The starting design is an 80-residue, largely helical minibinder that finds no well-defined position on its target, a DUF995 domain-containing protein from an unclassified Acidovorax.

Target sequence: MLVPLACAAPPETKLTTAQIRAMLGGHHVTDGRHWGHEYRLDGRMERSENGRTRSGRWSVQNNKLCLLLPEVGKVSPVCFDVGRVKGGELQYRDAGSVVYEGTVIKSPSR

Starting design: QLSRRYRREIRRIYRELRRREPLSDDDRQRLARRLRRVLRRLPPGQIPPGTRAFYASDYPSPRYLENFLERNFGRRFLAQ

The predicted pose of the binder on its target:
Amino acid sequence: MLVPLACAAPPETKLTTAQIRAMLGGHHVTDGRHWGHEYRLDGRMERSENGRTRSGRWSVQNNKLCLLLPEVGKVSPVCFDVGRVKGGELQYRDAGSVVYEGTVIKSPSR
Amino acid sequence: QLSRRYRREIRRIYRELRRREPLSDDDRQRLARRLRRVLRRLPPGQIPPGTRAFYASDYPSPRYLENFLERNFGRRFLAQ
């Protein structure tokens, strides 16, 4: 059964594995002010924040976005539920609480 | 068990989050950094669930910070 990507209010629509991959792969997610994540198709990611760029890896499994972030722990990924809210923003949630809010944008190197 | 110093700092962070005025982005990040310093000093068996997700973001929302504290420490403890 397809879960509609058209909104649920106050709701986000929770994204599936395939939807997360399609939404993020080859794209950038940012809050427009403080942080940005670039998700490369080969599973590499770059994080930018406070003038620092840090590398990591991303994967999607079991309807979760999983980030392997060296500064948090080199071996164990941190996994989030991903939802999309009205207006197109993504929310990454841990235990129901939003940790990241951002908008998908294309890579600026076009 | 947390030391008296850490318990006071957690309560101070919670009180600042609960101010009626919206927090600036800088204040929110400052509070998140303060909480990270406390959490890093906890013994591994006392680390709250979700701390790794909390460490992942330098700009967690005020609602996330508030919910994280309430979930892990309880409103009774935080109100002291």

All structures and binding outcomes here come from computation, and none has been measured. Each candidate is made from the baseline, the best design up to that point, and compared with it.

N67E, in the binder's fourth helix, has a large positive predicted effect. The binder now settles into a defined pose, with Glu67 hydrogen-bonded to target Ser97. A carboxylate is a strong acceptor and may help fix the helix there, though Asn67 offers no reliable pose for comparison. This candidate becomes the baseline.

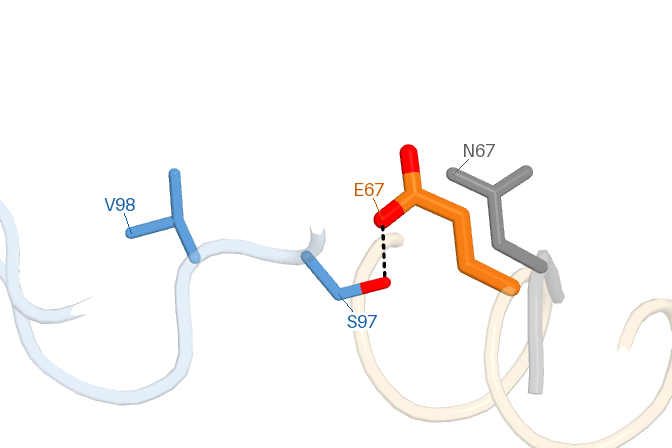
N67E near target Ser97 and Val98, with the old side chain gray, the new one orange and target residues blue. Each close-up shows one of several predicted models, with close polar atoms joined by dashes; the text counts only contacts that most of the models share.

R71N, a turn further along that helix, is predicted to stabilize the complex. Arg71 lies against target Ala95 and hydrogen-bonds to Ser97. Asn71 keeps only the bond, while binder Ala56 gains contact with target Val78. A short amide may make that bond with less flexibility to give up. R71N is carried forward.

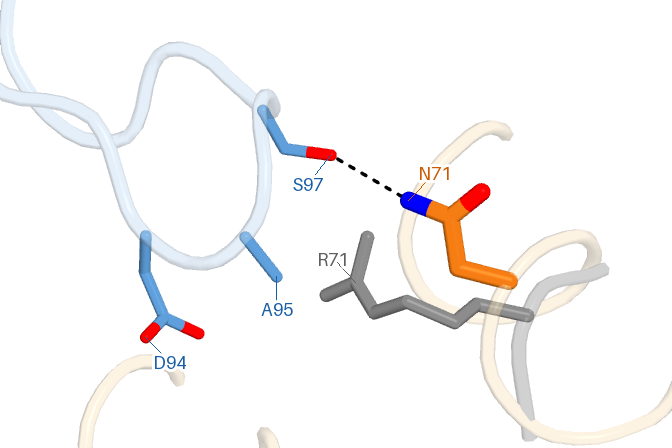
R71N with target Asp94, Ala95 and Ser97.

R28Y, in the second helix, is predicted to destabilize the complex greatly. The pose becomes uncertain, although Arg28 has no lasting contact with the target, so the contacts offer no explanation. The baseline stands.

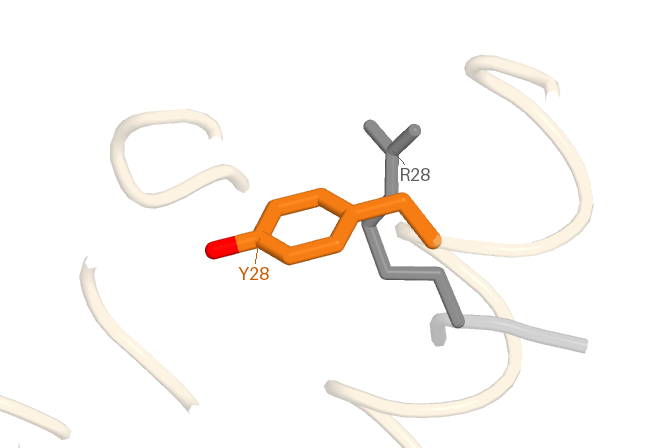
R28Y, with no target residue close enough to draw.

For the neighboring substitution Q29L, the predicted effect is neutral. Gln29 only grazes target Glu49, and Leu29 grazes Glu49 and Asn50. The position seems too peripheral for the change in polarity to matter, and Gln29 stays.

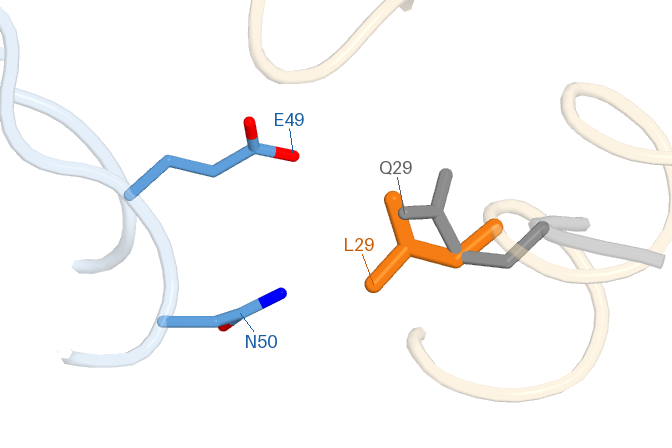
Q29L with target Glu49 and Asn50.

Combining G50L, Y55H and A56Q in the third helix has a strongly negative predicted effect, leaving no dependable pose. In the baseline, Gly50 brushes target Asp94, Tyr55 rests on Val72, and Ala56 touches Val78 while its backbone bonds to Arg47 and Tyr100. More polar side chains may suit those valines poorly, but no substitution can be singled out. All are dropped.

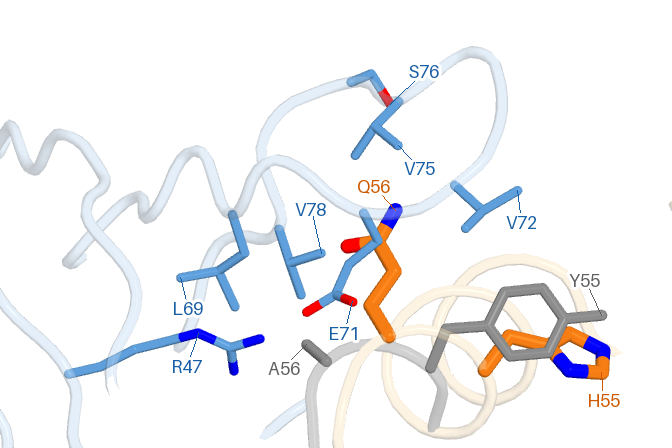
A56Q and Y55H with target residues including Arg47, Val72 and Val78.

G50A, R52S, A53K and E67K together are predicted to destabilize the complex severely. Here too the binder has no settled position. Serine is probably too short to replace binder Arg52, which lies along target Val72, Ser76 and Val78 and bonds to the backbone of Ser76 and Pro77. Lysines replace the small Ala53, next to target Asp94, and the Ser97 partner Glu67. Any of these could contribute, and the baseline is kept.

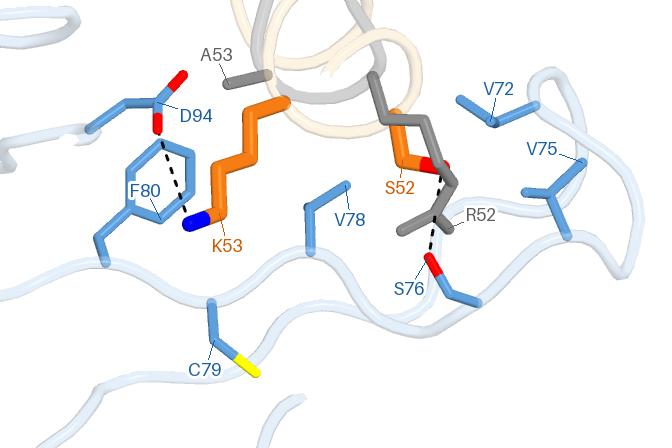
R52S and A53K with target residues including Val72, Ser76, Val78 and Asp94.

The predicted effect of Q29W, A56D, Y59S and Y64V is large and negative, and the pose is undetermined. The candidate removes the rings of Tyr59, which contacts and hydrogen-bonds to target His34, and Tyr64, which covers Ser97 and Val99. It also puts a charge where Ala56 meets target Val78. These are plausible but inseparable causes, and the set is discarded.

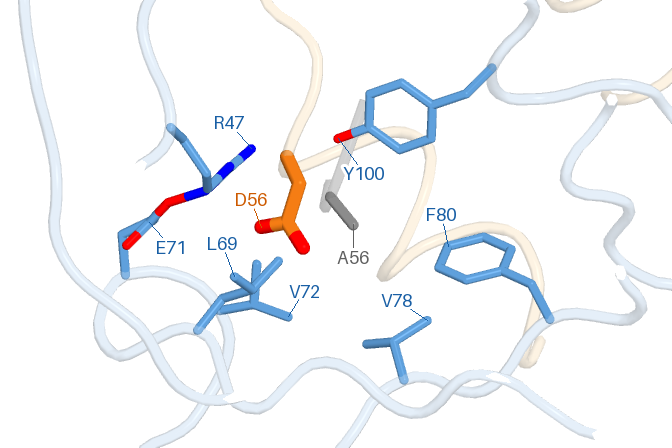
A56D laid onto the earlier design's pose, with target residues including Arg47, Val78 and Tyr100.

P22G, L23R and P60I, all in binder loops, are predicted to stabilize the complex. None of these positions holds a steady target contact before or after, but the interface rearranges. Binder Ser57 gains a hydrogen bond to target Tyr100, the Asp58 backbone bonds to Glu49, and Ala53 meets Phe80. Binder Tyr55 leaves target Val72, and Ala56 loses Val78 and Tyr100. Replacing prolines may let the loops settle differently, though the credit belongs to the set, which enters the baseline.

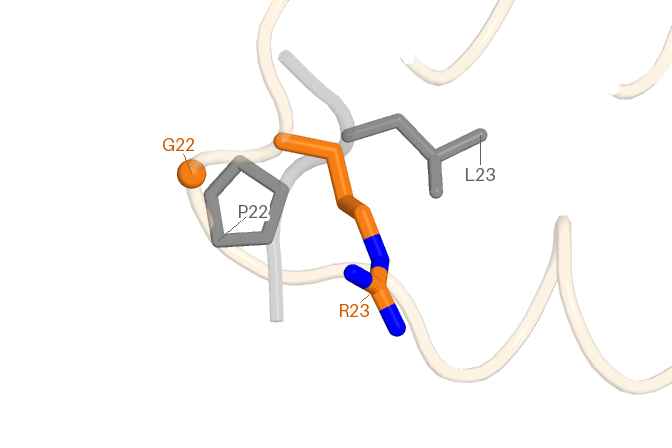
P22G and L23R, with no target residue near enough to show.

With Q1M, Y6A, R28Y and E70R, the predicted effect is positive. These positions also make no persistent target contact, so the benefit appears indirect. Binder Asp25 gains a salt bridge to target Arg33 and contact with His34, and Asp58 gains a salt bridge to Arg47. Binder Arg52 and Ala53 lose Val78 and Phe80, respectively. R28Y, costly alone earlier, is tolerated in this background. This candidate is the new baseline.

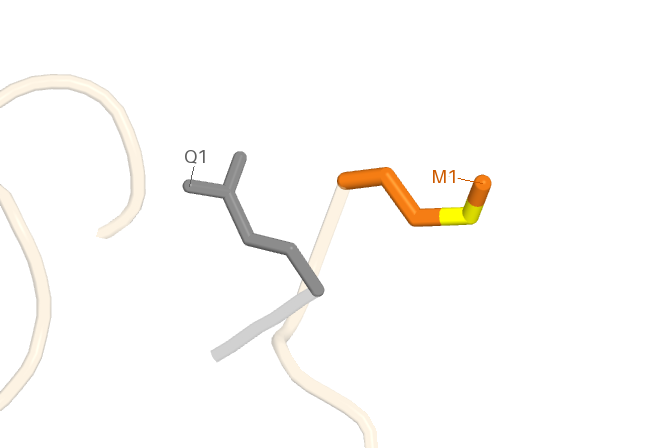
Q1M, with the old binder laid onto the new pose and no target residue within drawing range.

E67D leaves predicted stability essentially unchanged. Like Glu67, Asp67 sits against target Ser97 and hydrogen-bonds to the Val98 backbone, although its own backbone bond to Ser97 is gone and binder Asp58 loses its salt bridge to target Arg52. Either acid seems to serve, and Glu67 remains.

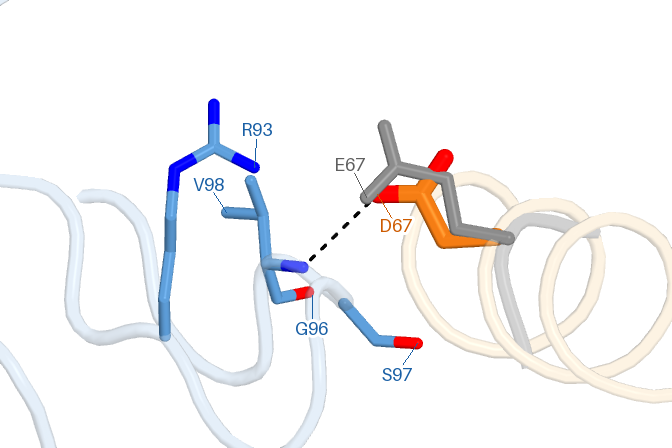
E67D with target Arg93, Gly96, Ser97 and Val98.

A candidate with A53L, Y64F and E67D is predicted to destabilize the complex substantially. Leu53 adds target Val78 and Phe80 to alanine's Asp94 contact, Phe64 keeps tyrosine's contacts with Ser97, Val98 and Val99, and Asp67 behaves as before. However, binder Asp58 loses Arg47 and Arg54, and Tyr59 loses its backbone bond to Glu49. Since E67D alone is neutral, suspicion falls on the bulk at 53, the missing hydroxyl at 64, or the combination. None is kept.

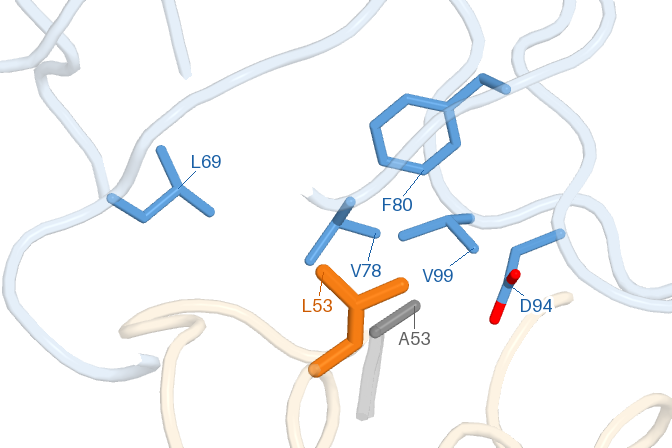
A53L with target Leu69, Val78, Phe80, Asp94 and Val99.

On its own, E67K has a negative predicted effect. Lys67 still touches target Ser97, but the hydrogen bonds to Ser97 and Val98 vanish. Lysine's amine cannot accept a bond from a backbone NH as an acid can, which may explain the difference from E67D. Further off, the salt bridge from binder Asp58 to target Arg47 also breaks. The baseline retains Glu67.

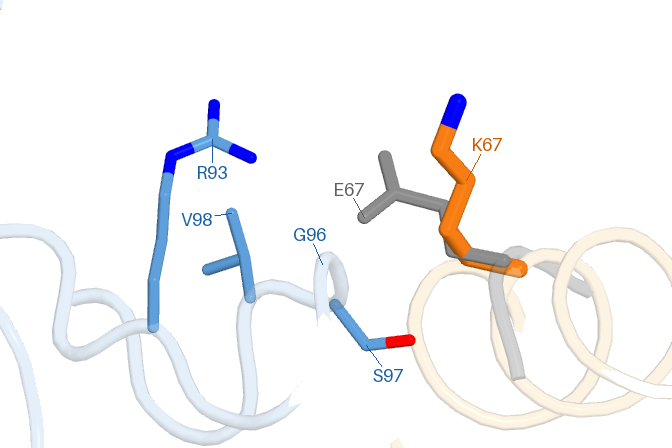
E67K with target Arg93, Gly96, Ser97 and Val98.

S57A, in the loop after the third helix, is predicted to make little difference. The serine's hydrogen bond to target Tyr100 gives way to faint contacts with Arg47, Glu49, Val99 and Tyr100. That bond appears dispensable, but with nothing gained, Ser57 stays.

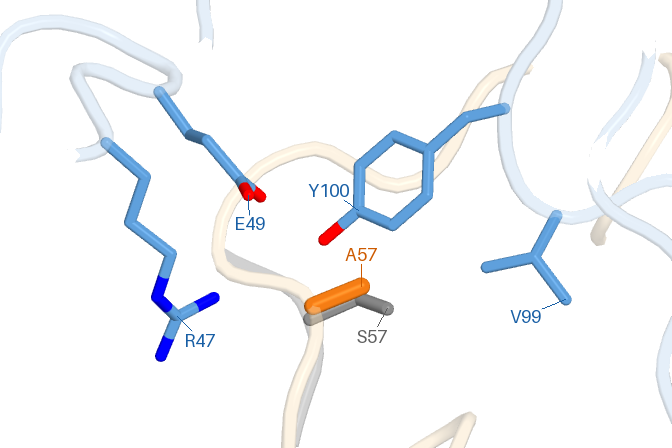
S57A with target Arg47, Glu49, Val99 and Tyr100.

F68L is predicted to destabilize the complex. Phe68 bonds to target Ser97 through its backbone, whereas Leu68 hardly reaches it. Binder Asn71 also loses its bond to the Gly96 backbone, and binder Arg52 shifts from Ser76 toward Lys74 and Val75. Leucine has the same backbone groups, so the ring may matter for positioning the fourth helix. Phe68 is retained.

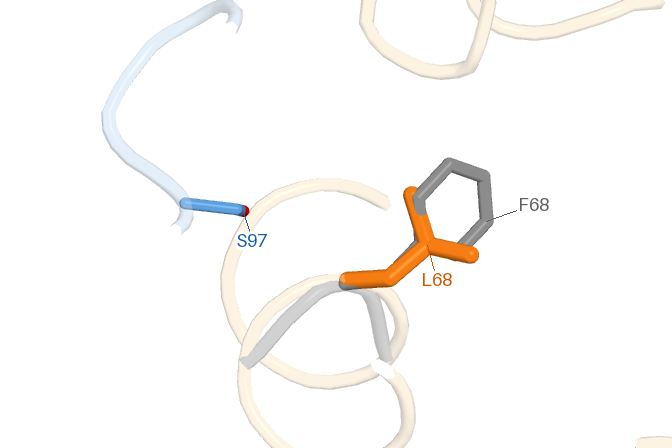
F68L beside target Ser97.

Together, D25G, A53I, A56D and R63D have a markedly negative predicted effect, and the binder shifts on the target. Gly25 gives up the aspartate's interactions with Arg33 and His34. Asp63 loses the arginine's salt bridge to Glu101 and its contact with Val98. Ile53 adds contacts with Val78 and Val99, and Asp56 a backbone bond to Arg54, yet Asp58 parts from Arg47. Lost charge pairing is a likely contributor, though no substitution is isolated. The baseline is unchanged.

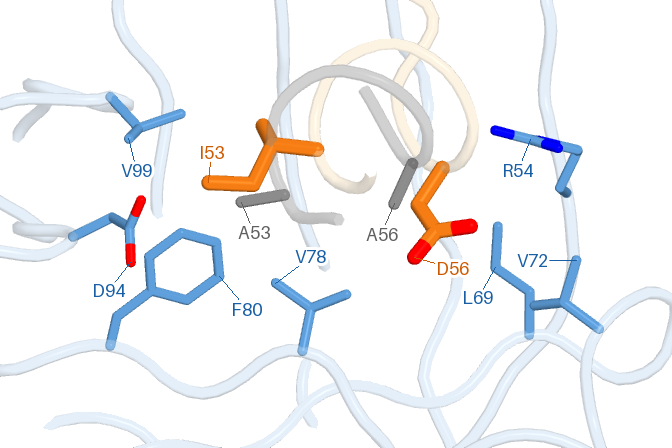
A56D and A53I with target residues including Arg54, Val78, Asp94 and Val99.

For the loop substitution D58T, the predicted effect is negative. Asp58 forms salt bridges with target Arg47, Arg52 and Arg54, despite lying near the like-charged Glu49. Thr58 hydrogen-bonds to Glu49 and Asn50 but has no charge to offer the arginines. The salt bridges seem to be worth more, and Asp58 stays.

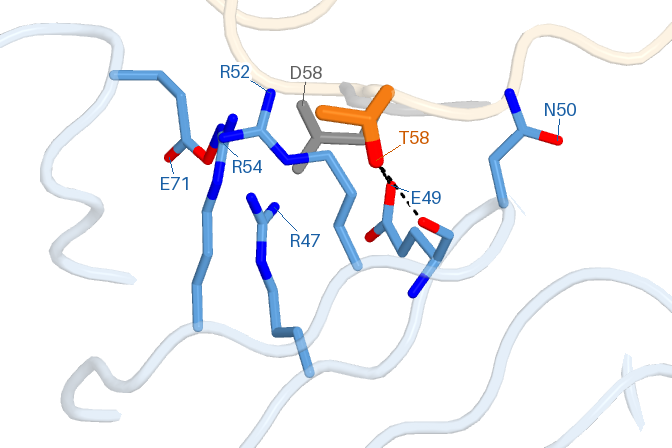
D58T with target residues including Arg47, Glu49, Arg52 and Arg54.

A56F is predicted to leave the complex about as stable as before. Phe56 keeps alanine's backbone bond to target Arg47 and reaches a hydrophobic patch of Leu67, Leu69, Val72, Val78 and Phe80, while binder Asp58 loses close packing with Arg54. There is room for a ring, but the contacts do not explain why filling it brings no gain. Ala56 remains.

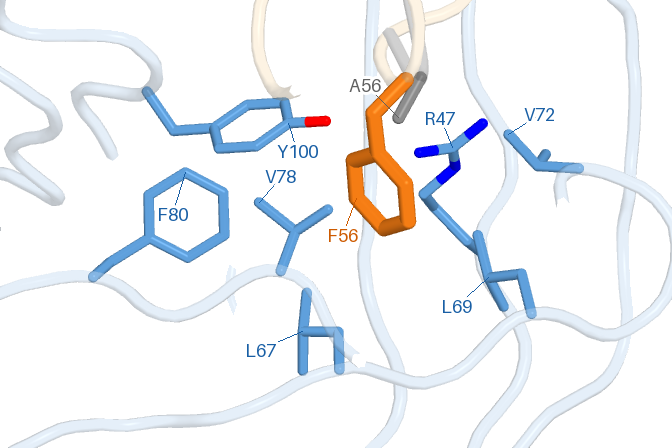
A56F with target residues including Arg47, Leu67, Leu69, Val72, Val78 and Phe80.

Y64I, in the fourth helix, is predicted to destabilize the complex sharply. Ile64 touches target Val98 and Val99 but, unlike tyrosine, misses Ser97. Binder Asp25, Ser57 and Asp58 also lose interactions with His34, Tyr100 and Arg47, respectively. A broad ring may seat the whole binder better than a branched aliphatic group does. Tyr64 is kept.

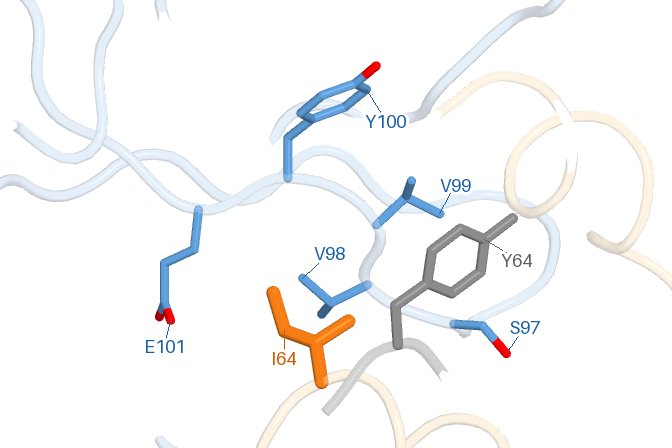
Y64I with target Ser97, Val98, Val99, Tyr100 and Glu101.

The best design overall carries Q1M, Y6A, P22G, L23R, R28Y, P60I, N67E, E70R and R71N. It has a well-defined modelled interface and is predicted to bind far better than the start.

Final design: MLSRRARREIRRIYRELRRREGRSDDDYQRLARRLRRVLRRLPPGQIPPGTRAFYASDYISPRYLEEFLRNNFGRRFLAQ

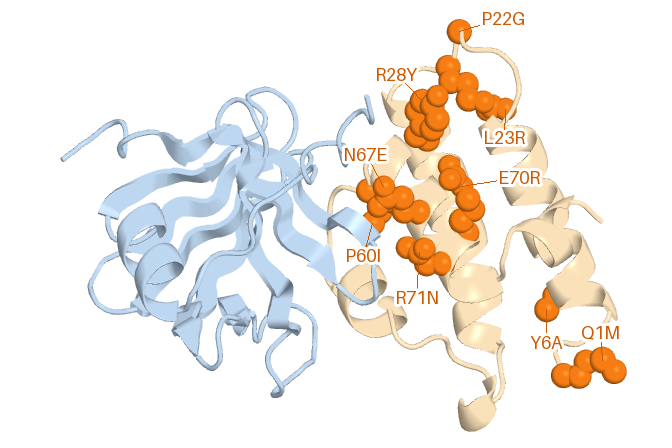
The final complex, with the target pale blue, the binder pale orange and side chains that differ from the start as orange spheres.

Against this target, the predictions favor a binder that grips the stretch from Gly96 to Val99 with its fourth helix: tyrosine at 64, an acid at 67, phenylalanine at 68 and asparagine at 71. They also favor aspartate at binder position 58, facing target Arg47, Arg52 and Arg54. Binder Asp25, Arg52, Tyr59 and Arg63 supply further modelled contacts, with target Arg33, the Ser76 and Pro77 backbone, His34 and Glu101 respectively, though none is changed alone.

The predictions disfavor lysine at 67, isoleucine at 64, leucine at 68 and threonine at 58. Larger residues at 53 and polar ones at 56 appear only in unfavorable combinations, so they warrant caution. Leucine at 29, phenylalanine at 56 and alanine at 57 are tolerated without predicted gain. Positions away from the interface also deserve attention, since their predicted effects can be substantial and depend on the rest of the sequence.